# Designing a minibinder for endoribonuclease YbeY

The target is the bacterial endoribonuclease YbeY.

Target sequence: MSVLVSNLQDEVAVDDDLAEFLSGVAEAVLKSEGYGEDAEVSLVLVDDIYIRSLNSEYRGIDSPTDVLSFAMLEGEALPGQEEELILGDVVVSVQTARRQADEYGHSFRRETAYLTAHGVLHLLGYDHQEEEGREKMRLKEEEILASLNISR

Starting minibinder: KKKKINKKEIKKALKYLKDQYDEMREKIEEALEKNGNKKVKIIAALLDLIYKVALQGVEKGGVEGDEEEARKAVRRFNRRLERYKEMLQ

This is the structural model for those sequences.
């Protein structure tokens, strides 16, 4: 298993079906970017209070956000010492995802899938600060979601 | 017999995680007192995150009788811990 999903909150229901689905989304992103089964991503589902604390420390913004990515790709894995390449951690607020799903007219399932794909692409070095990078990310995200038949 | 071995390994894993967390927490507290810059504060928050994830993984391994799941949880924690130690230098 190259994707670990952990649920650290009780505000929004997260069952095993959703966790398995999101693992599949992250795996699809990794595969599309040429990563094999030896690459690992950790996806952590939290509430607004928790991600607000991380956002405050990480970006200096004292407010909730939908997703944060913490990459581990500084430096290369050493030959013969590694069993897995740990790419990093993606932290998603399921409370924010629920609100955004309602606001945008998406299902909760589709919104969490989108944020997961977005967060994994950030771990892999995609950047949406510039218009060219934003377009590349958006196209890749749409491609992944379409490949999984999400919200048909 | 296998249940005794599994319980022993889970207790060792939990104790190990707590000992490593406490040790790193002390280093973070010292760094915060000397120079509580943004990087040290981020590491403090990330340490708490990975510790909670590791505890959940080890406990899941204990409930399911899966020693390998518990070992994976500890290994994932250790790799992140080493990265954070490097960042504190």
């Amino acid at each position: 298993m190259s994707v670990l999903v952990s649920n650290l909150q009780d505000e929004v229901a997260v069952d095993d079906d959703l966790a398995e689905f999101l693992s599949g989304v992250a795996e699809a992103v990794l595969k599309s970017e040429g990563y094999g089964e030896d690459a690992e991503v950790s996806l952590v589902l939290v509430d607004d209070i928790y991600i607000r604390s991380l956002n405050s420390e990480y970006r200096g913004i004292d407010s909730p956000t939908d997703v944060l990515s913490f990459a581990m790709l500084e430096g290369e894995a050493l030959p013969g010492q590694e069993e897995e390449l740990i790419l990093g951690d993606v932290v998603v607020s399921v409370q924010t995802a629920r609100r955004q799903a309602d606001e945008y007219g998406h299902s909760f399932r589709r919104e969490t899938a989108y944020l997961t794909a977005h967060g994994v692409l950030h771990l892999l070095g995609y950047d949406h600060q510039e218009e060219e990078g934003r377009e590349k990310m958006r196209l890749k995200e749409e491609e992944i979601l379409a490949s999984l038949n999400i919200s048909r | 017999k296998k249940k005794k071995i599994n319980k022993k390994e889970i207790k060792k894993a939990l104790k190990y995680l707590k000992d490593q967390y406490d040790e790193m927490r002390e280093k973070i507290e010292e760094a915060l007192e000397k120079n509580g810059n943004k990087k040290v504060k981020i590491i403090a928050a990330l340490l708490d995150l990975i510790y909670k994830v590791a505890l959940q993984g080890v406990e899941k391994g204990g409930v399911e009788g899966d020693e390998e799941e518990a070992r994976k949880a500890v290994r994932r924690f250790n790799r992140r811990l080493e990265r954070y130690k490097e960042m504190l230098q």

All structures and binding effects here are computed rather than measured, and the predictions may be mistaken.

## The arginines of helix 3

Design 1, K41R+R80N, ranks worse than the starting binder. In binder helix 3, R80 forms salt bridges with E40 and D89 on the target's strands and lies against target I86. The short, neutral asparagine gives these up and only grazes target M72. In helix 2, R41 gains a salt bridge to target E57, which K41 hardly reaches. Losing R80 probably outweighs that gain, though the pair does not separate the effects. The start remains the working design.

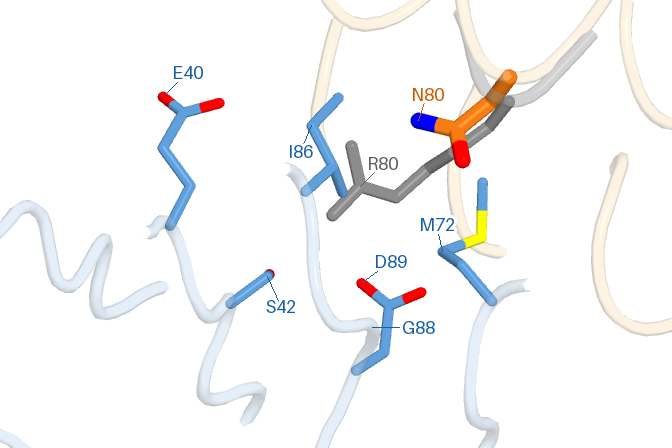
R80N near target E40, M72, I86 and D89, with the old side chain gray, the new one orange and target residues blue. Here and below, any dashes link polar atoms that lie close in one sampled model; the text goes by what most predictions agree on, which may be fewer bonds.

With R76N alone, in design 2, predicted affinity falls. Binder R76 rests on the target's strand residue L4, and so does the asparagine, so the contacts offer no clear explanation. Arginine may help through its longer chain, or through its positive charge near target E40. The substitution is dropped.

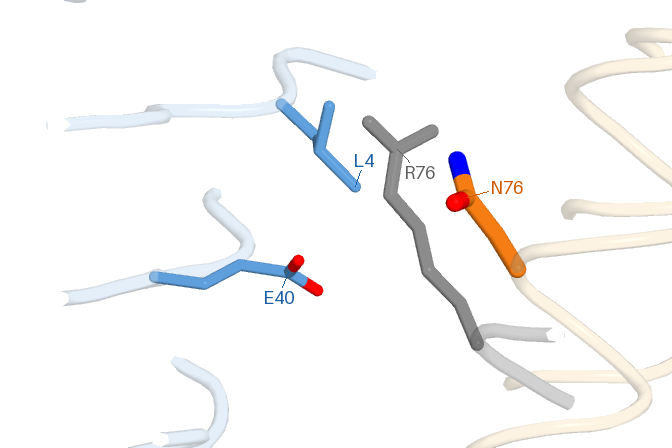
R76N beside target L4 and E40.

Design 3 carries R83M and ranks about level with the working design. Further along helix 3, R83 lies against the target's loop residue M72, and methionine keeps that contact, while binder R80 loses its bridge to target E40. Position 83 appears not to need a charge, but methionine offers no advantage and is not adopted.

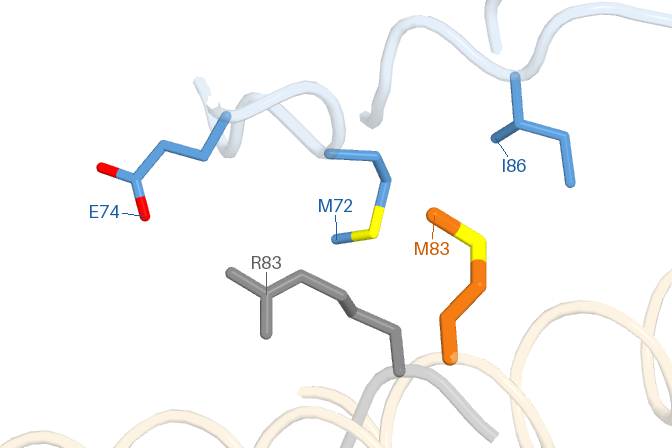
R83M with target M72, E74 and I86.

R76E+R80H, design 4, is expected to be a much weaker binder. No reliable binding arrangement emerges, so the new contacts cannot be read. The substitutions remove the arginines that meet target L4, E40, I86 and D89, and glutamate adds negative charge to a helix facing acidic residues. Repulsion and lost salt bridges are plausible causes, and both substitutions are discarded.

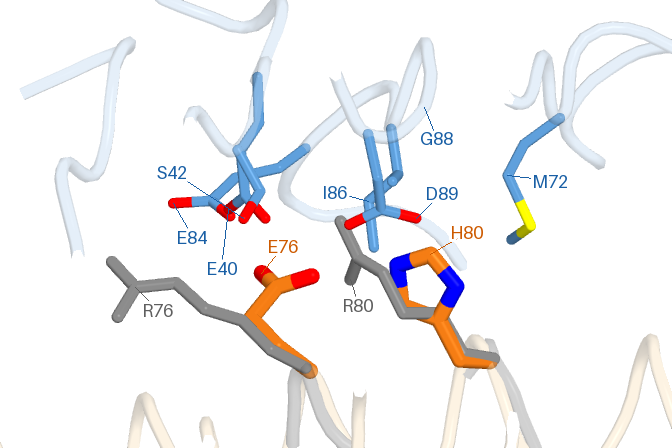
R76E+R80H laid onto the working design's pose, near target E40, E84, I86 and D89.

## Helix 2 and the surface around target Y58

Design 5 combines K41E+A45I, and predicted affinity holds steady. Binder A45 sits against E57 in a target helix, and the larger isoleucine also reaches target Y58 and F70. Binder E41, meanwhile, loses the lysine's faint contact with E57. Extra packing may be offset by an acid placed near an acid, or neither change may matter much. The working design stays as it is.

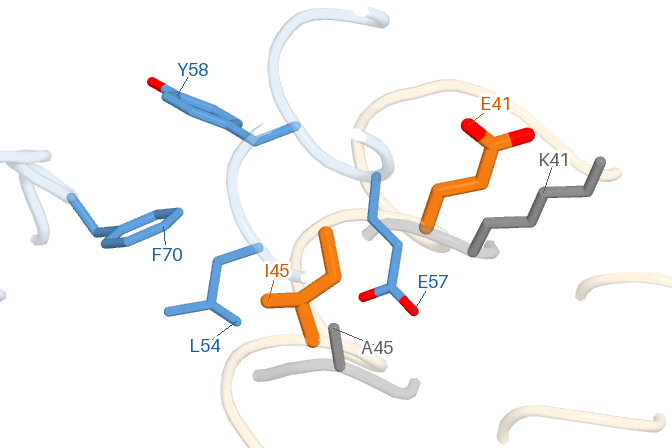
K41E+A45I facing target L54, E57, Y58 and F70.

K38F, in design 6, leaves the ranking essentially unchanged. Binder K38, in helix 2, only brushes target Y58, and phenylalanine finds no lasting partner. An aromatic ring near a tyrosine does not guarantee that the two will pack together. The lysine stays.

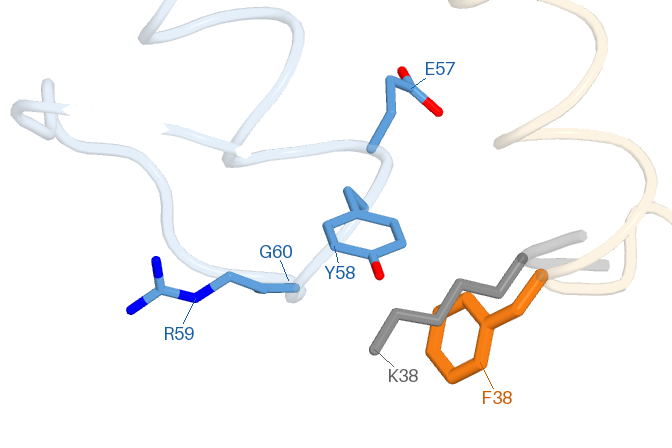
K38F near target E57, Y58 and R59.

For design 7, A45F+V53A, predicted affinity falls sharply. Binder F45 keeps the contact with target E57 and adds target S53 and L54. Two turns along the helix, binder V53 normally fits against the target's strand residues S6 and V44, whereas alanine only skims target S6 and L8. Binder K52 also comes away from target Y50. The ring may wedge the helix outward, the alanine may leave a gap, or both. Neither is kept.

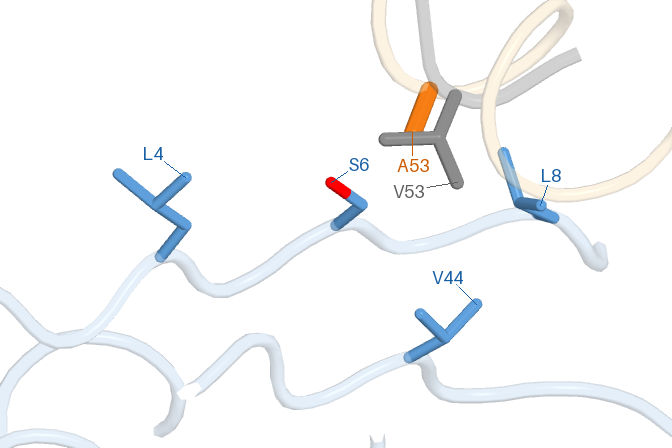
V53A over target L4, S6, L8 and V44.

Design 8, with I42M alone, ranks better. Binder I42, in helix 2, contacts target Y58, and methionine keeps that partner while extending to F70 on a target strand. Its unbranched, flexible side chain probably fits between the aromatic rings more readily than isoleucine does. Binder L46 also comes against target D89, and binder R79 pairs with target E40. This becomes the working design.

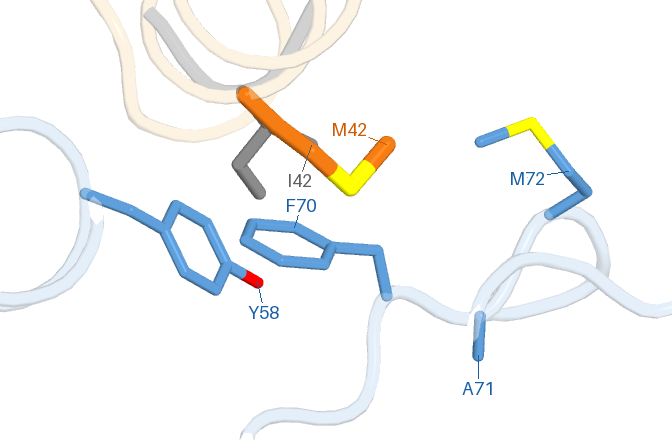
I42M with target Y58, F70, A71 and M72, the old binder laid onto the new pose.

## The outer positions of helices 2 and 3

Adding K39R in design 9 makes no real difference to predicted affinity. Neither lysine nor arginine at this helix 2 position holds a contact with the target, and the charge is conserved, so the interface has little reason to change. K39 is retained.

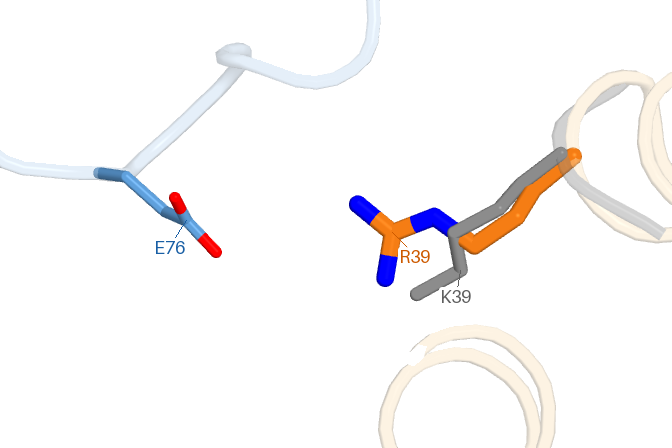
K39R and target E76.

Design 10, E86R, also ranks alongside the working design. This reverses a charge near the end of binder helix 3, but neither side chain engages the target. Extra positive charge seems to do little without an acidic partner in reach, and the substitution is left out.

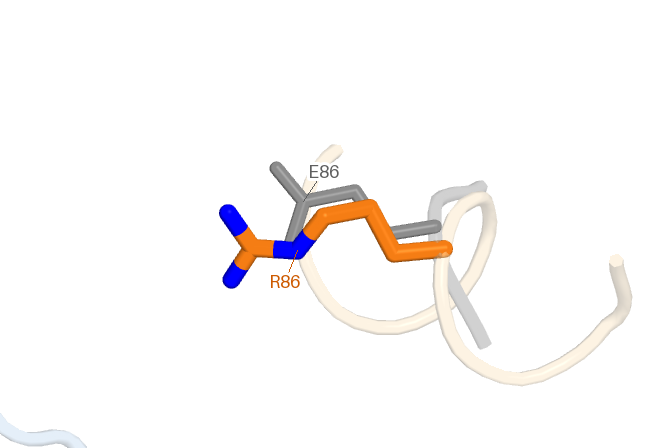
E86R, with no target residue close enough to be drawn.

## The hydrophobic face and the acidic patch

A45L+K52F makes design 11 a weaker binder in the predictions. Binder L45 adds target L54 to the existing contact with E57. Binder K52, later in helix 2, lies along target L8 and Y50, but phenylalanine keeps only L8, and binder L46 parts from target D89. Lysine's flexible hydrocarbon stem may suit the tyrosine better than a rigid ring does, although the bulkier residue at 45 could also be responsible. Both are set aside.

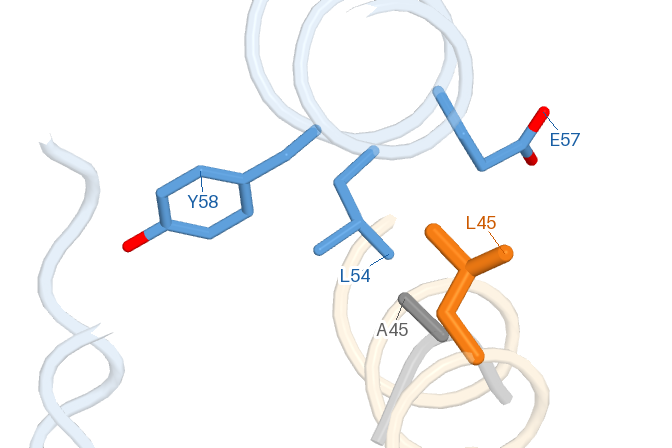
A45L against target L54, E57 and Y58.

Design 12, R79M+R80E, ranks far worse. In the working design, binder R79 forms salt bridges with target E40 and E84, and binder R80 with target E40 and D89. Methionine at 79 can only lean on target I86, while glutamate at 80 puts a negative charge close to D89. Binder R76 picks up E40, evidently without making up the loss. Trading attraction for repulsion is the likely explanation, and the arginines stay.

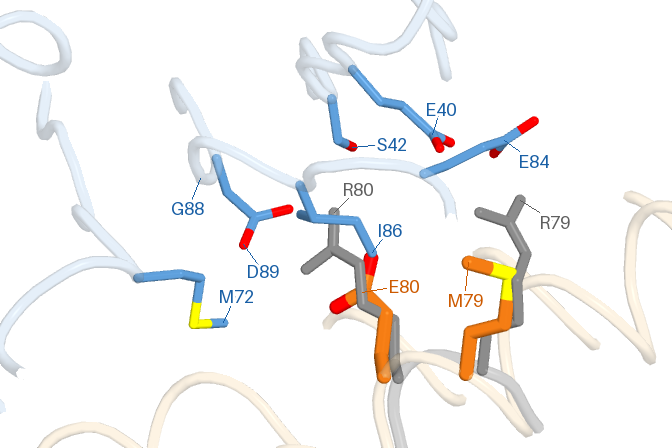
R79M+R80E among target E40, E84, I86 and D89.

With K38Q+R83L in design 13, predicted affinity rises. In the working design binder K38 now rests on target Y58, and glutamine does the same. Binder R83 hydrogen-bonds to the backbone of target M72. Leucine gives up that bond but nestles against target M72 and I86, and binder M42 now reaches M72 too.

A small hydrophobic cluster is an attractive explanation, but neither substitution is tested alone. Methionine at 83 brought no gain in design 3, before I42M, so being nonpolar is apparently not enough. The pair joins I42M in the working design.

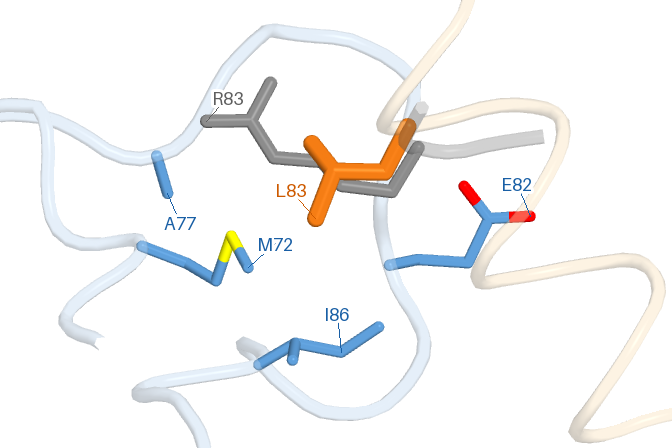
R83L with target M72, E82 and I86.

Design 14 introduces Q38W+R80A and is expected to bind much more weakly. Binder W38 leaves target Y58 and makes only glancing contact with target E74. Alanine at 80 is too short to reach target I86 and has no charge to pair with target D89. The binder shifts on the target, and its M42 loses target M72. This fits the earlier designs lacking R80, though the tryptophan may contribute. The working design is unchanged.

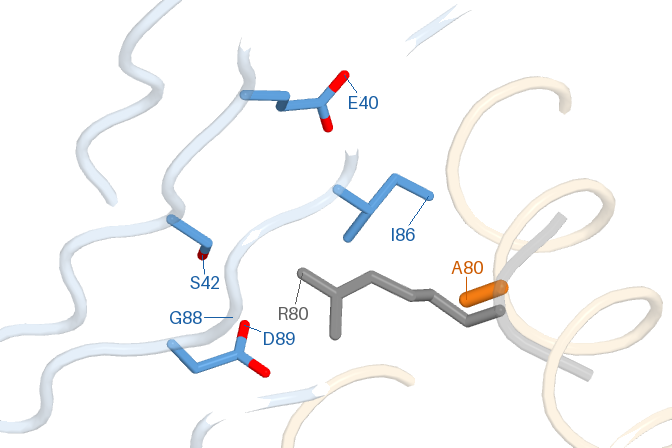
R80A near target E40, I86 and D89.

L49Y+R80E, design 15, ranks far worse, and the complex has no dependable predicted arrangement. In the working design, binder L49 sits midway along helix 2 against target V44 and Y50, with a backbone hydrogen bond to Y50. A larger, polar tyrosine might crowd that site. However, R80E also removes the bridge to target D89 and was part of a steep decline in design 12, so the tyrosine's own effect is unknown. Neither is carried forward.

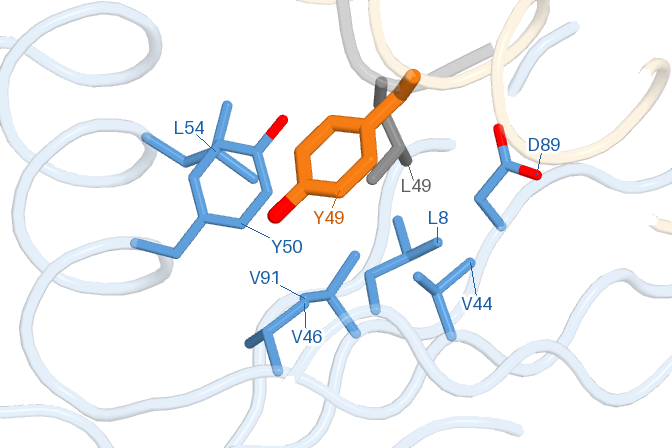
L49Y among target V44, Y50, L54 and V91.

## Around the target's F70 strand and adjoining loop

Design 16 revisits K39R on the current working design, and predicted affinity is about the same. Binder K39 has no persistent contact, and arginine just grazes target E76 without forming a salt bridge. So marginal a contact seems to add little, and the lysine remains.

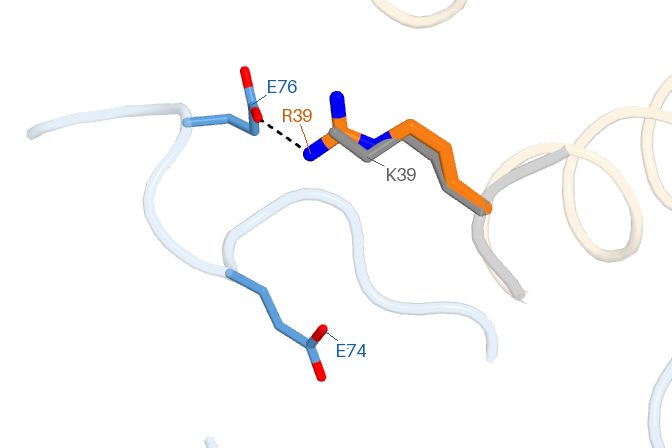
K39R near target E74 and E76.

Design 17, D19K+L46A, is expected to be a stronger binder. Position 19, in binder helix 1, makes no steady target contact as either aspartate or lysine. In helix 2, binder L46 presses on target F70 and D89, and alanine keeps only F70. Elsewhere, binder M42 gains target A71, binder K41 settles on target Y58, and binder R25 forms a salt bridge with target E57.

The smaller side chain may let the binder seat more closely, and it takes a nonpolar group away from the charged D89. D19K could also help through overall charge or the binder's own fold, so the credit cannot be divided. Both enter the working design.

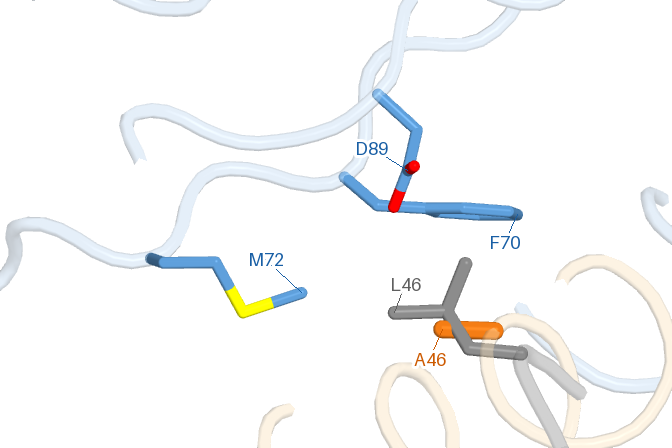
L46A beside target F70, M72 and D89.

## The complete interface

The best design overall is design 17, which carries D19K+K38Q+I42M+L46A+R83L. It ranks far better than the starting binder, and its interface is predicted with confidence.

Final sequence: KKKKINKKEIKKALKYLKKQYDEMREKIEEALEKNGNQKVKMIAAALDLIYKVALQGVEKGGVEGDEEEARKAVRRFNRRLELYKEMLQ

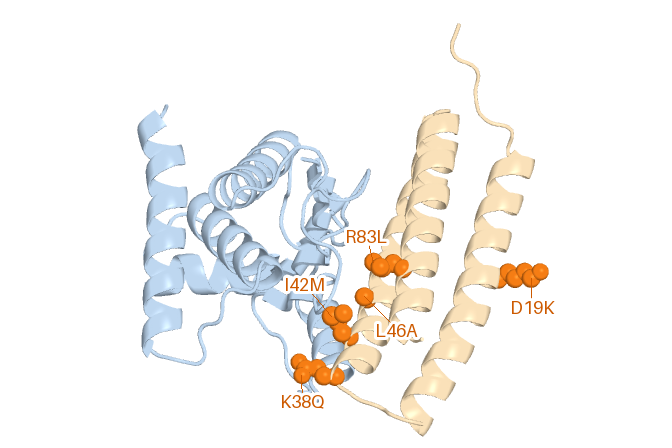
The final complex, with the target pale blue, the binder pale orange and the side chains that differ from the start as orange spheres.

The predictions favor a binder that covers YbeY's hydrophobic surface with well-fitted side chains from helix 2. Methionine at binder position 42, spanning target Y58, F70, A71 and M72, is the only gain isolated by a single substitution. Binder L49 lies against target V44, Y50, F70, D89 and V91, with binder K52 on target Y50 and binder V53 on target S6 and V44. Binder Q56 adds a hydrogen bond to the backbone of target N7. Alanine suits binder positions 45 and 46, and leucine at 83 fits against target M72 and I86, though the evidence for these comes from paired substitutions.

On helix 3, the predictions favor long, positive side chains: binder R80 for target D89, R79 for target E40 and E84, and R76 over target L4. Every design that replaces R80 ranks worse, although each also carries another substitution.

The changes to avoid, by these predictions, are acidic or short residues in place of those arginines, and probably any loss of packing at binder positions 52 and 53. Added bulk at 38 or 45 brings no predicted gain in the combinations tried, nor does arginine at the outlying positions 39 and 86.